# Mutating a nanobody against UPF0122 protein GX717_06285

The target is UPF0122 protein GX717_06285 from a Clostridiaceae bacterium, or possibly one domain of it: MAEAALMLDFYGALLTPRSVETMSLYYNEDLSLAEIAYHFDISRQSVHDTLKRGRRQLLDYESKLGLVAKARCRRSCIEQINSALLAGDIDQVYIHLQHMAELE

The starting binder is a nanobody (VHH): QVQLQESGGGLVQPGGSLRLSCAASGSISSINAMGWYRQTPGNQRELVATILFNGSADYADSLKGRFTISRENAENTVYLQMNSLKPEDTAIYYCKYTAIGSRGSLYEYWGQGTQVTVSS

A model of the two together, with the target as the first chain:
């Protein structure tokens, strides 16, 4: 899954419905520009412009809010906690739990 | 892939001014954002200001009016003008570069940080 699709999970409600639909078809469903253009009965250039504008908007929200970056850190902490538990390293479990709590 | 070089930090008296700069080099995306964050010991980095490739800027509410972010795209350089500095502005200031590629990949790079110290 493209990372832009993850950003749609966090920020999609802040974009226009058409932008979300277009980006979802491209990044989630792997449709080509031509296939999306046919679907909406518009030009391929219009699809390209919508995707470019959508990436700009996602970048703007991520630069301000950092929700994707925080989610990546949280996932990394969980993976490290799991590894520490399997190794019986309780001190490391505590360290990673503390890091995860600080992400909030 | 992207390297960030910060400069302009230093020691200044309360009420003074500093101008930070950050030059980006390497594989620069046309759709990018640059910005400044700051960090004091024992705390998380906090947003100071961001600016998109098209010049659209945003600031932390508490700093609006005293700090101005700008950029020169021909040089891939962002600036932070800091006026009316206060002791609580003392921190390490980090440059951040963020981009989304045409394939939807998110790229994020940080500078090394530059110290700003405001003391009487």
């Amino acid at each position: 899954m493209a990372e832009a699709a993850l950003m749609l999970d966090f920020y999609g409600a802040l974009l226009t419905p058409r932008s979300v639909e277009t980006m979802s078809l491209y990044y989630n469903e792997d449709l080509s520009l031509a296939e999306i253009a046919y679907h909406f009965d518009i030009s391929r250039q219009s699809v390209h412009d919508t995707l470019k504008r959508g990436r700009r908007q996602l970048l703007d929200y991520e630069s301000k809010l950092g929700l994707v970056a925080k989610a990546r850190c949280r996932r990394s902490c969980i993976e490290q906690i799991n590894s520490a538990l399997l190794a019986g390293d309780i001190d490391q479990v505590y360290i990673h739990l503390q890091h995860m709590a600080e992400l909030e | 892939q992207v390297q960030l070089q910060e400069s302009g930090g230093g020691l200044v008296q309360p009420g003074g001014s500093l101008r930070l700069s950050c030059a980006a080099s390497g594989s620069i995306s046309s759709i990018n954002a640059m910005g400044w964050y700051r960090q004091t010991p024992g705390n998380q980095r906090e947003l100071v200001a961001t600016i998109l490739f098209n010049g659209s800027a945003d600031y932390a509410d508490s700093l609006k009016g005293r700090f101005t972010i700008s950029r020169e795209n021909a040089e891939n350089t962002v600036y932070l003008q800091m006026n009316s500095l206060k002791p609580e502005d003392t921190a390490i200031y980090y440059c951040k570069y963020t981009a989304i590629g045409s394939r939807g990949s998110l790229y994020e790079y940080w500078g090394q940080g530059t110290q700003v110290t405001v003391s009487s």

The site is mostly helical. The binder's CDR3 lies across target Met7, Leu58 and Leu59 and reaches target Glu3, Tyr27 and Arg72, while CDR2 meets target Arg56, Leu59, Asp60 and Lys64. Residues are numbered sequentially along each chain, not by an antibody scheme, and all mutations are in the binder. Every structure and every effect on binding here is computed, not measured.

1. Ile100Met and Leu106Trp, both in CDR3, leave predicted binding about the same. Trp106 lies against target Glu3, Met7, Leu59 and Glu62, whereas the leucine touched target Val68 and Arg72. Met100 gains target Ala4 but loses target Leu59, and the binder's framework Gln44 drops a hydrogen bond. Gains and losses may cancel, and the starting design remains the running best.

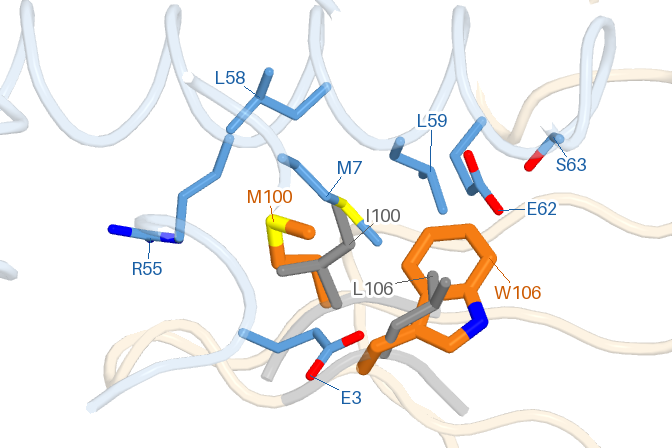
Leu106Trp and Ile100Met near target Met7, Leu59 and Glu62, with old side chains in gray, new ones in orange and target residues in blue. These views use one predicted model apiece and draw its polar contacts as dashes; some don't hold up in repeat predictions, and the text doesn't count them.

2. With Ile31Tyr in CDR1 and Ser56Asn in CDR2, the binder is predicted to bind more weakly. Ile31 rested on target Lys52, while binder Ser56 had no consistent partner. The variant cannot be placed reliably, so contacts do not show which mutation is responsible. Both are dropped.

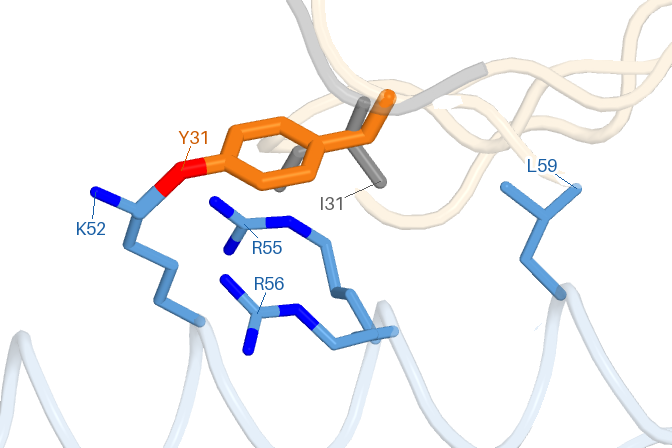
Ile31Tyr with target Lys52, Arg55, Arg56 and Leu59.

3. Ile100Val with Gly104Ile comes out behind in the prediction and is set aside. Ile100 packed against target Met7, Arg55, Leu58 and Leu59, and Gly104 made a backbone hydrogen bond with target Ala4. No dependable binding geometry emerges. Valine may fill too little space, or the β-branched isoleucine may restrict the loop at a former glycine.

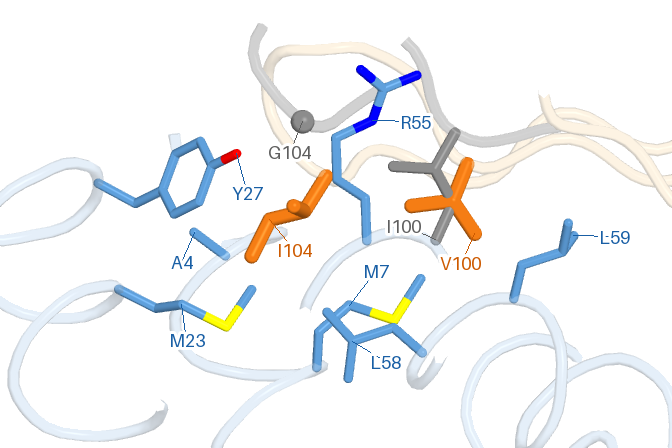
Gly104Ile and Ile100Val near target Ala4, Met7, Tyr27 and Leu58.

4. Ile100Met with Gly104Leu is predicted to be tolerated, with no clear gain. Leu104 trades glycine's backbone hydrogen bond for packing against target Ala4, Met7, Met23, Tyr27, Arg55 and Leu58, so there is room here for a hydrophobic side chain. However, Met100 loses target Arg55, binder Ile31 leaves target Lys52, and binder Leu106 loses its hydrogen bond to target Glu3. The running best is unchanged.

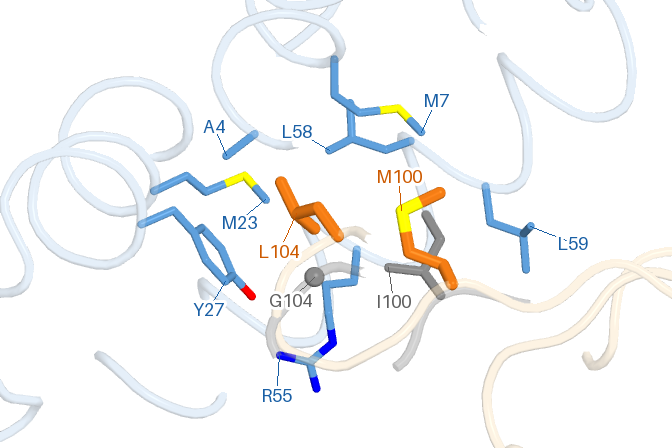
Gly104Leu and Ile100Met among target Ala4, Met7, Met23, Tyr27 and Leu58.

5. When Ser102Asp and Leu106Trp are made together in CDR3, the modelled interaction gets stronger. Asp102 keeps serine's backbone hydrogen bond to target Tyr27 and adds a salt bridge with target Arg55. Trp106 retains the backbone bond to target Glu3 and moves its packing from target Val68 and Arg72 to target Glu3, Met7, Leu59 and Glu62. Either the charge pair or the broad indole ring could account for the gain, and both pass into the new running best.

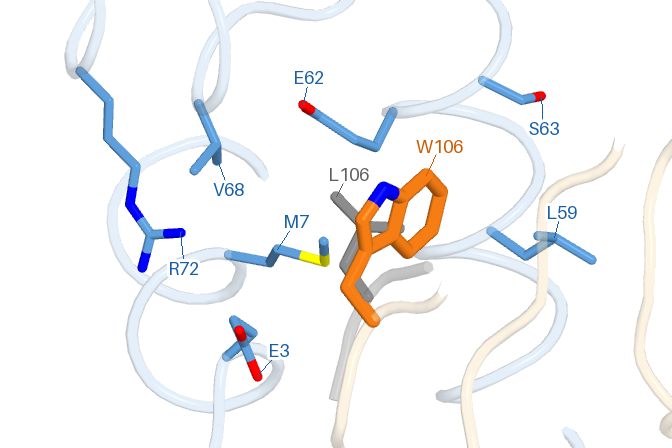
Leu106Trp with target Glu3, Met7, Leu59, Glu62, Val68 and Arg72.

6. Ile100Met, now on its own, is predicted to be damaging. Methionine keeps isoleucine's contacts with target Ala4, Arg55 and Leu58 and even adds target Met7, so the contacts do not explain the loss. Its flexible chain may fit less snugly, a cost that partner mutations could have masked in variants 1 and 4. Ile100 stays.

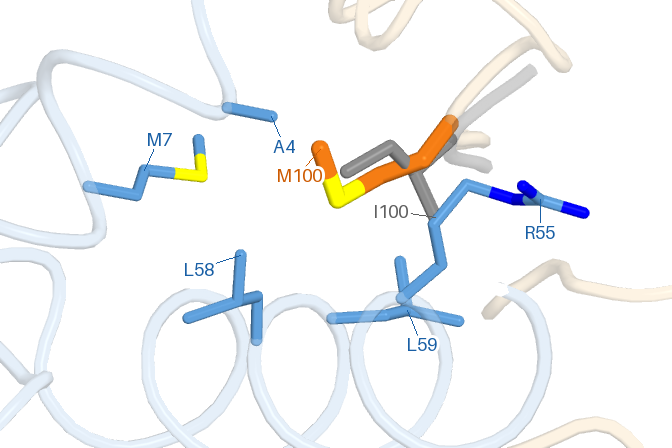
Ile100Met with target Ala4, Met7, Arg55, Leu58 and Leu59.

7. The CDR2 variant Asn54Asp is predicted to bind more tightly. The asparagine had no stable contact, whereas the aspartate forms a salt bridge with target Arg56. The two side chains are nearly the same size and nothing else is mutated, so the added negative charge is the likely cause. Asp54 joins the running best.

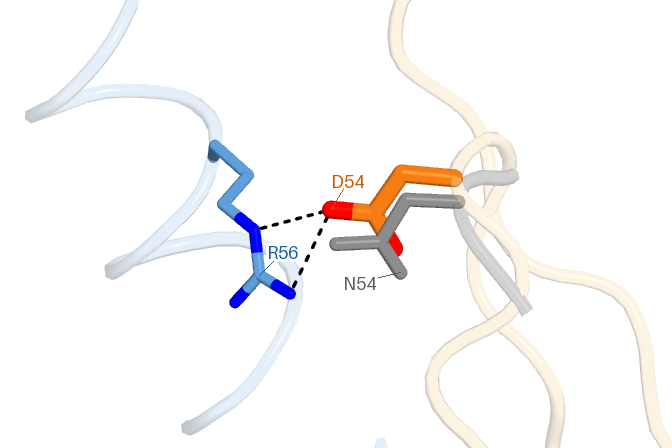
Asn54Asp beside target Arg56.

8. Thr98Gly with Gly104Leu comes out ahead in the prediction. Gly98 gives up threonine's hydrogen bond to target Ser63 and only grazes target Leu59. Leu104 exchanges backbone bonds with target Glu3 and Ala4 for a hydrophobic seat among target Ala4, Met7, Met23, Tyr27 and Leu58. Nearby, binder Ile100 regains target Met7, and the hydrogen bond to target Tyr27 passes from binder Asp102 to Arg103. Burying leucine plausibly helps, though glycine may also let the loop settle. Both mutations are carried forward.

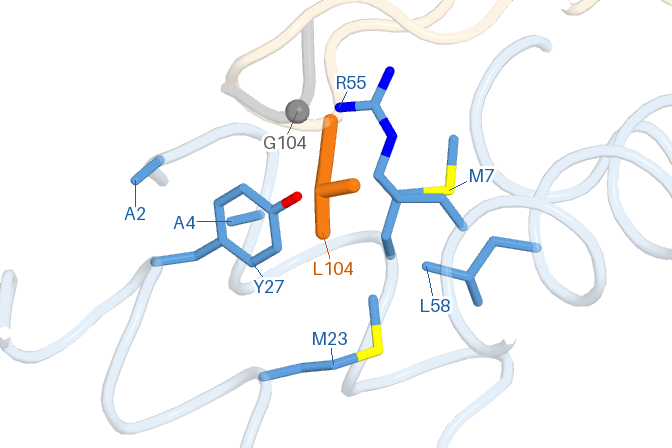
Gly104Leu among target Ala4, Met7, Met23, Tyr27 and Leu58.

9. Ile100Arg makes the modelled interaction much weaker, and is discarded. Isoleucine sat against target Met7, Leu58 and Leu59, with its backbone bonded to target Arg55. The variant has no reliable placement, probably because arginine brings a positive charge into a nonpolar patch beside another arginine.

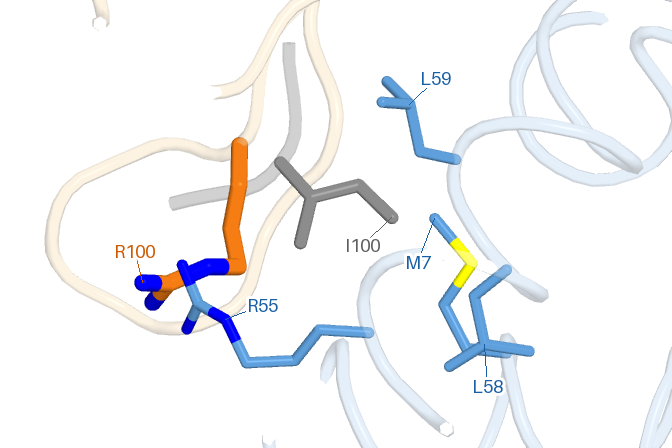
Ile100Arg, overlaid on the earlier design's pose, with target Met7, Arg55, Leu58 and Leu59.

10. Ser105Lys with Trp106Asn is predicted to bind more weakly. Lys105 touches target Glu3 as serine did, without forming a salt bridge. Asn106 still reaches target Met7 and Glu62 and adds a hydrogen bond to the latter, but loses tryptophan's packing on target Leu59 and Ser63. A small polar group seems a poor substitute for the ring, although the lysine may contribute to the loss. Neither is kept.

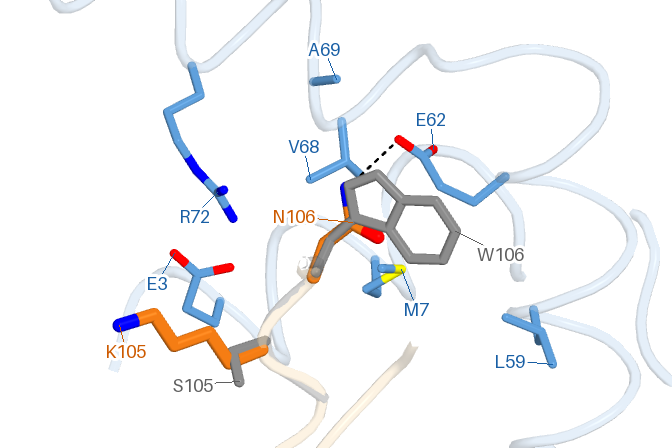
Trp106Asn and Ser105Lys near target Glu3, Met7, Leu59 and Glu62.

11. Leu104Gly and Trp106Leu restore two starting residues, and the variant falls behind in the prediction. Gly104 recovers its backbone bonds to target Glu3 and Ala4 but vacates the hydrophobic pocket. Leu106 returns toward target Val68 and Arg72, leaving target Met7 and Leu59, and binder Leu52 and Phe53 also lose target Leu59. This suggests that the two larger side chains are useful as a pair, without apportioning the benefit, and both remain.

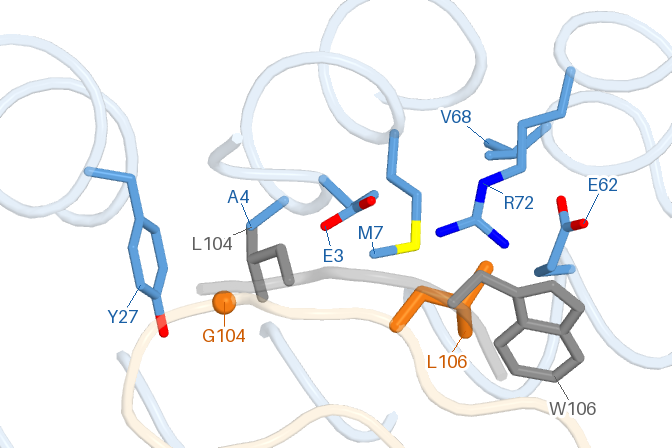
Trp106Leu and Leu104Gly near target Ala4, Met7, Tyr27, Val68 and Arg72.

12. Leu52Arg with Asp54Arg, in CDR2, is predicted to be severely damaging. Leu52 packed against target Arg56, Leu59 and Asp60, and Asp54 paired with target Arg56. No trustworthy complex is modelled for the variant. Two new positive charges near that arginine would be expected to repel it, besides removing the salt bridge and a hydrophobic contact. The running best stands.

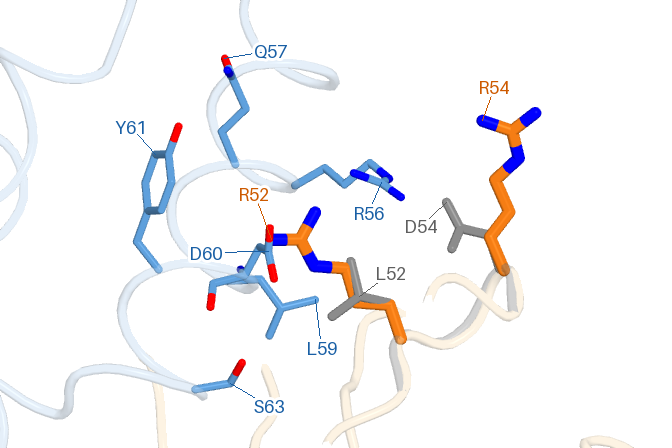
Leu52Arg and Asp54Arg, superimposed on the earlier design's pose, near target Arg56, Leu59 and Asp60.

13. Arg103His makes no clear difference to predicted binding. Arginine packed on target Tyr27, hydrogen-bonded to its backbone and formed a salt bridge with target Asp30, while histidine only brushes target Glu3, Ala4 and Tyr27. Those arginine contacts apparently add little, perhaps because water competes for them. With nothing gained, Arg103 stays.

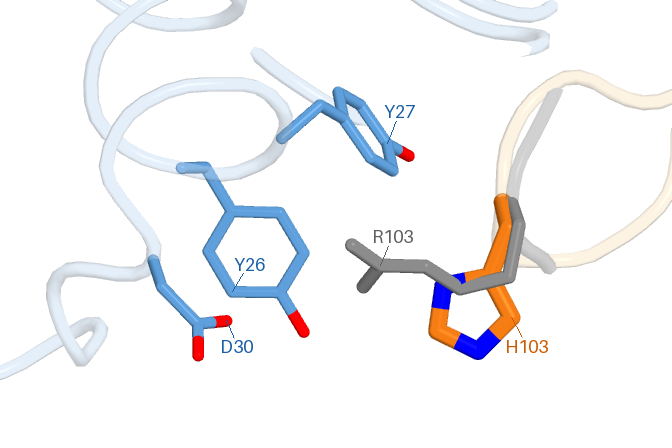
Arg103His with target Tyr26, Tyr27 and Asp30.

14. Arg103Asn with Ser105Arg comes out level in the prediction and is not adopted. Asn103 leaves target Tyr27 and Asp30, instead touching target Met1 and making a backbone hydrogen bond with target Ala4. Arg105 keeps serine's contact with target Glu3 but sits near the like charge of target Arg72. Both positions appear to accept some variation.

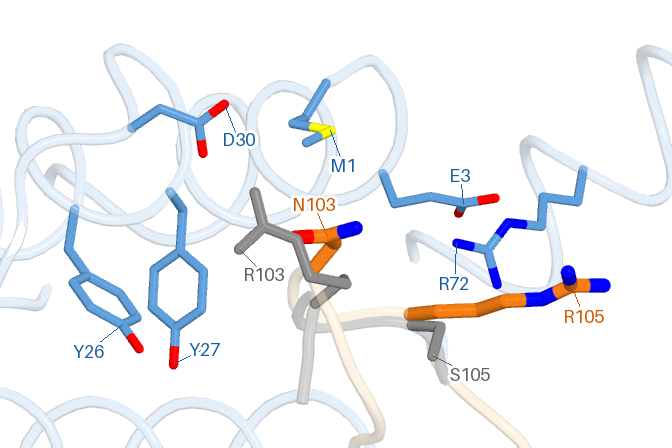
Arg103Asn and Ser105Arg near target Met1, Glu3, Tyr27, Asp30 and Arg72.

15. With Ala99Pro and Asp102Asn, the binder is predicted to bind far more weakly. Ala99 only skimmed target Leu59, and Asp102 by now only skimmed target Tyr27 and Arg55, so lost contacts hardly explain why the variant finds no settled position. Proline may distort CDR3, or the aspartate's charge may matter at a distance. Both mutations are left behind.

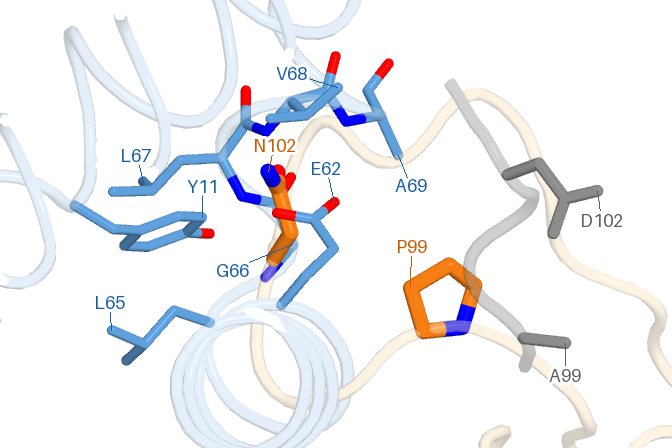
Asp102Asn and Ala99Pro, laid over the earlier design's pose, with target Tyr11, Glu62, Leu65 and Val68.

16. Thr50Val in CDR2 is predicted to be tolerated, without benefit. Threonine lightly touched target Ser63 and Lys64. Valine, similar in shape but nonpolar, packs against that lysine, while binder Leu52 loses target Arg56. The exchange looks even, and Thr50 is retained.

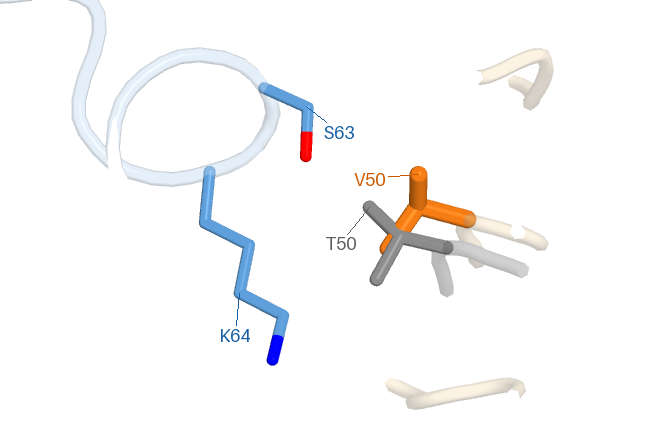
Thr50Val beside target Ser63 and Lys64.

17. After Asn32Leu in CDR1, the modelled interaction gets much weaker. Asparagine made only glancing contact with target Leu59, whereas leucine lies against target Glu62 and Ala69 in a different binding orientation. Asn32 may support the binder's loop structure, which would explain how a residue with so little target contact can matter. The mutation is not kept.

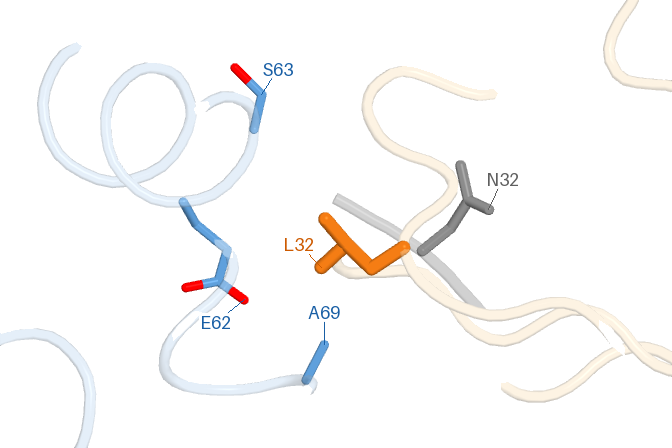
Asn32Leu, with the old binder laid onto the new pose, near target Glu62, Ser63 and Ala69.

18. Leu52Gln with Arg103Leu comes out far behind in the prediction and is also dropped. The binder shifts, and Gln52 holds none of leucine's contacts with target Arg56, Leu59 and Asp60. Leu103 gives up arginine's polar bonds and just grazes target Tyr27 and Arg55, and binder Asp54 loses its salt bridge. Since position 103 accepted histidine and asparagine, the loss of Leu52 is the likelier cause, though it is not isolated.

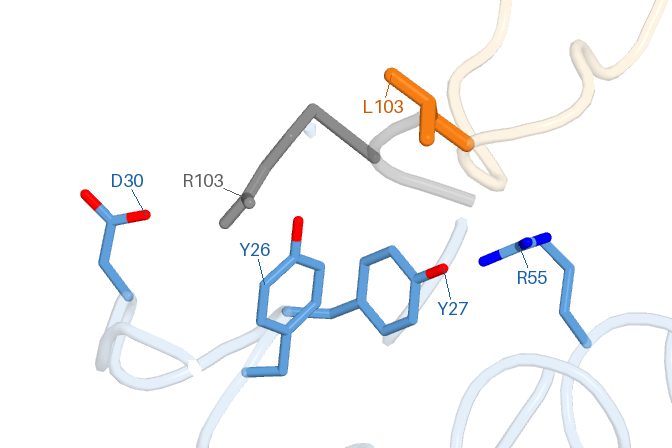
Arg103Leu with target Tyr26, Tyr27, Asp30 and Arg55.

The best design overall is variant 8, which carries Asn54Asp, Thr98Gly, Ser102Asp, Gly104Leu and Leu106Trp. Its interface is modelled with confidence, and it is predicted to bind far more tightly than the starting nanobody.

Its sequence is: QVQLQESGGGLVQPGGSLRLSCAASGSISSINAMGWYRQTPGNQRELVATILFDGSADYADSLKGRFTISRENAENTVYLQMNSLKPEDTAIYYCKYGAIGDRLSWYEYWGQGTQVTVSS

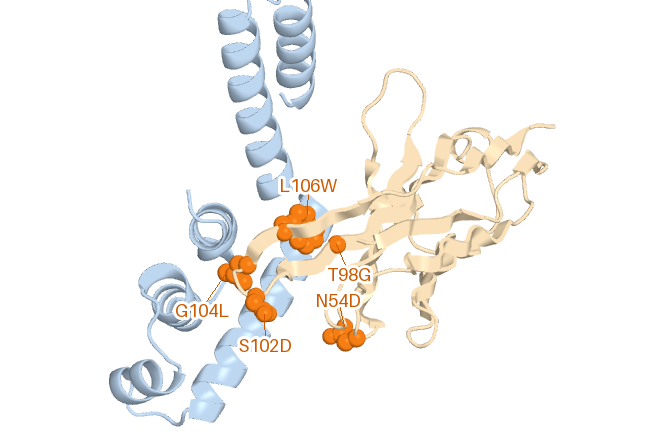
The final complex, with the target in pale blue, the binder in pale orange and side chains that differ from the start as orange spheres.

Against this target, the predictions favor a hydrophobic core with acidic residues beside it. In the binder's CDR3, that means isoleucine at 100 against target Met7, Leu58 and Leu59, leucine at 104 reaching target Met23 and Tyr27, and tryptophan at 106 spanning target Met7, Leu59 and Glu62. In CDR2, Leu52 and Phe53 cover target Arg56 and Leu59, while aspartate at 54 pairs with that arginine and gives the only gain traced to a single mutation. Binder Gly98 and Asp102 belong to the favored combination, though their separate contributions are unresolved. Binder positions 50, 103 and 105 appear more forgiving.

The predictions disfavor arginine or methionine at binder position 100 and leucine at 32. On the less direct evidence of paired mutations, they also argue against positive charges near target Arg56, a polar residue at binder position 52, smaller side chains at 104 and 106, and proline at 99. Extra contacts alone are no guarantee of tighter predicted binding, and residues that make few can still be worth preserving.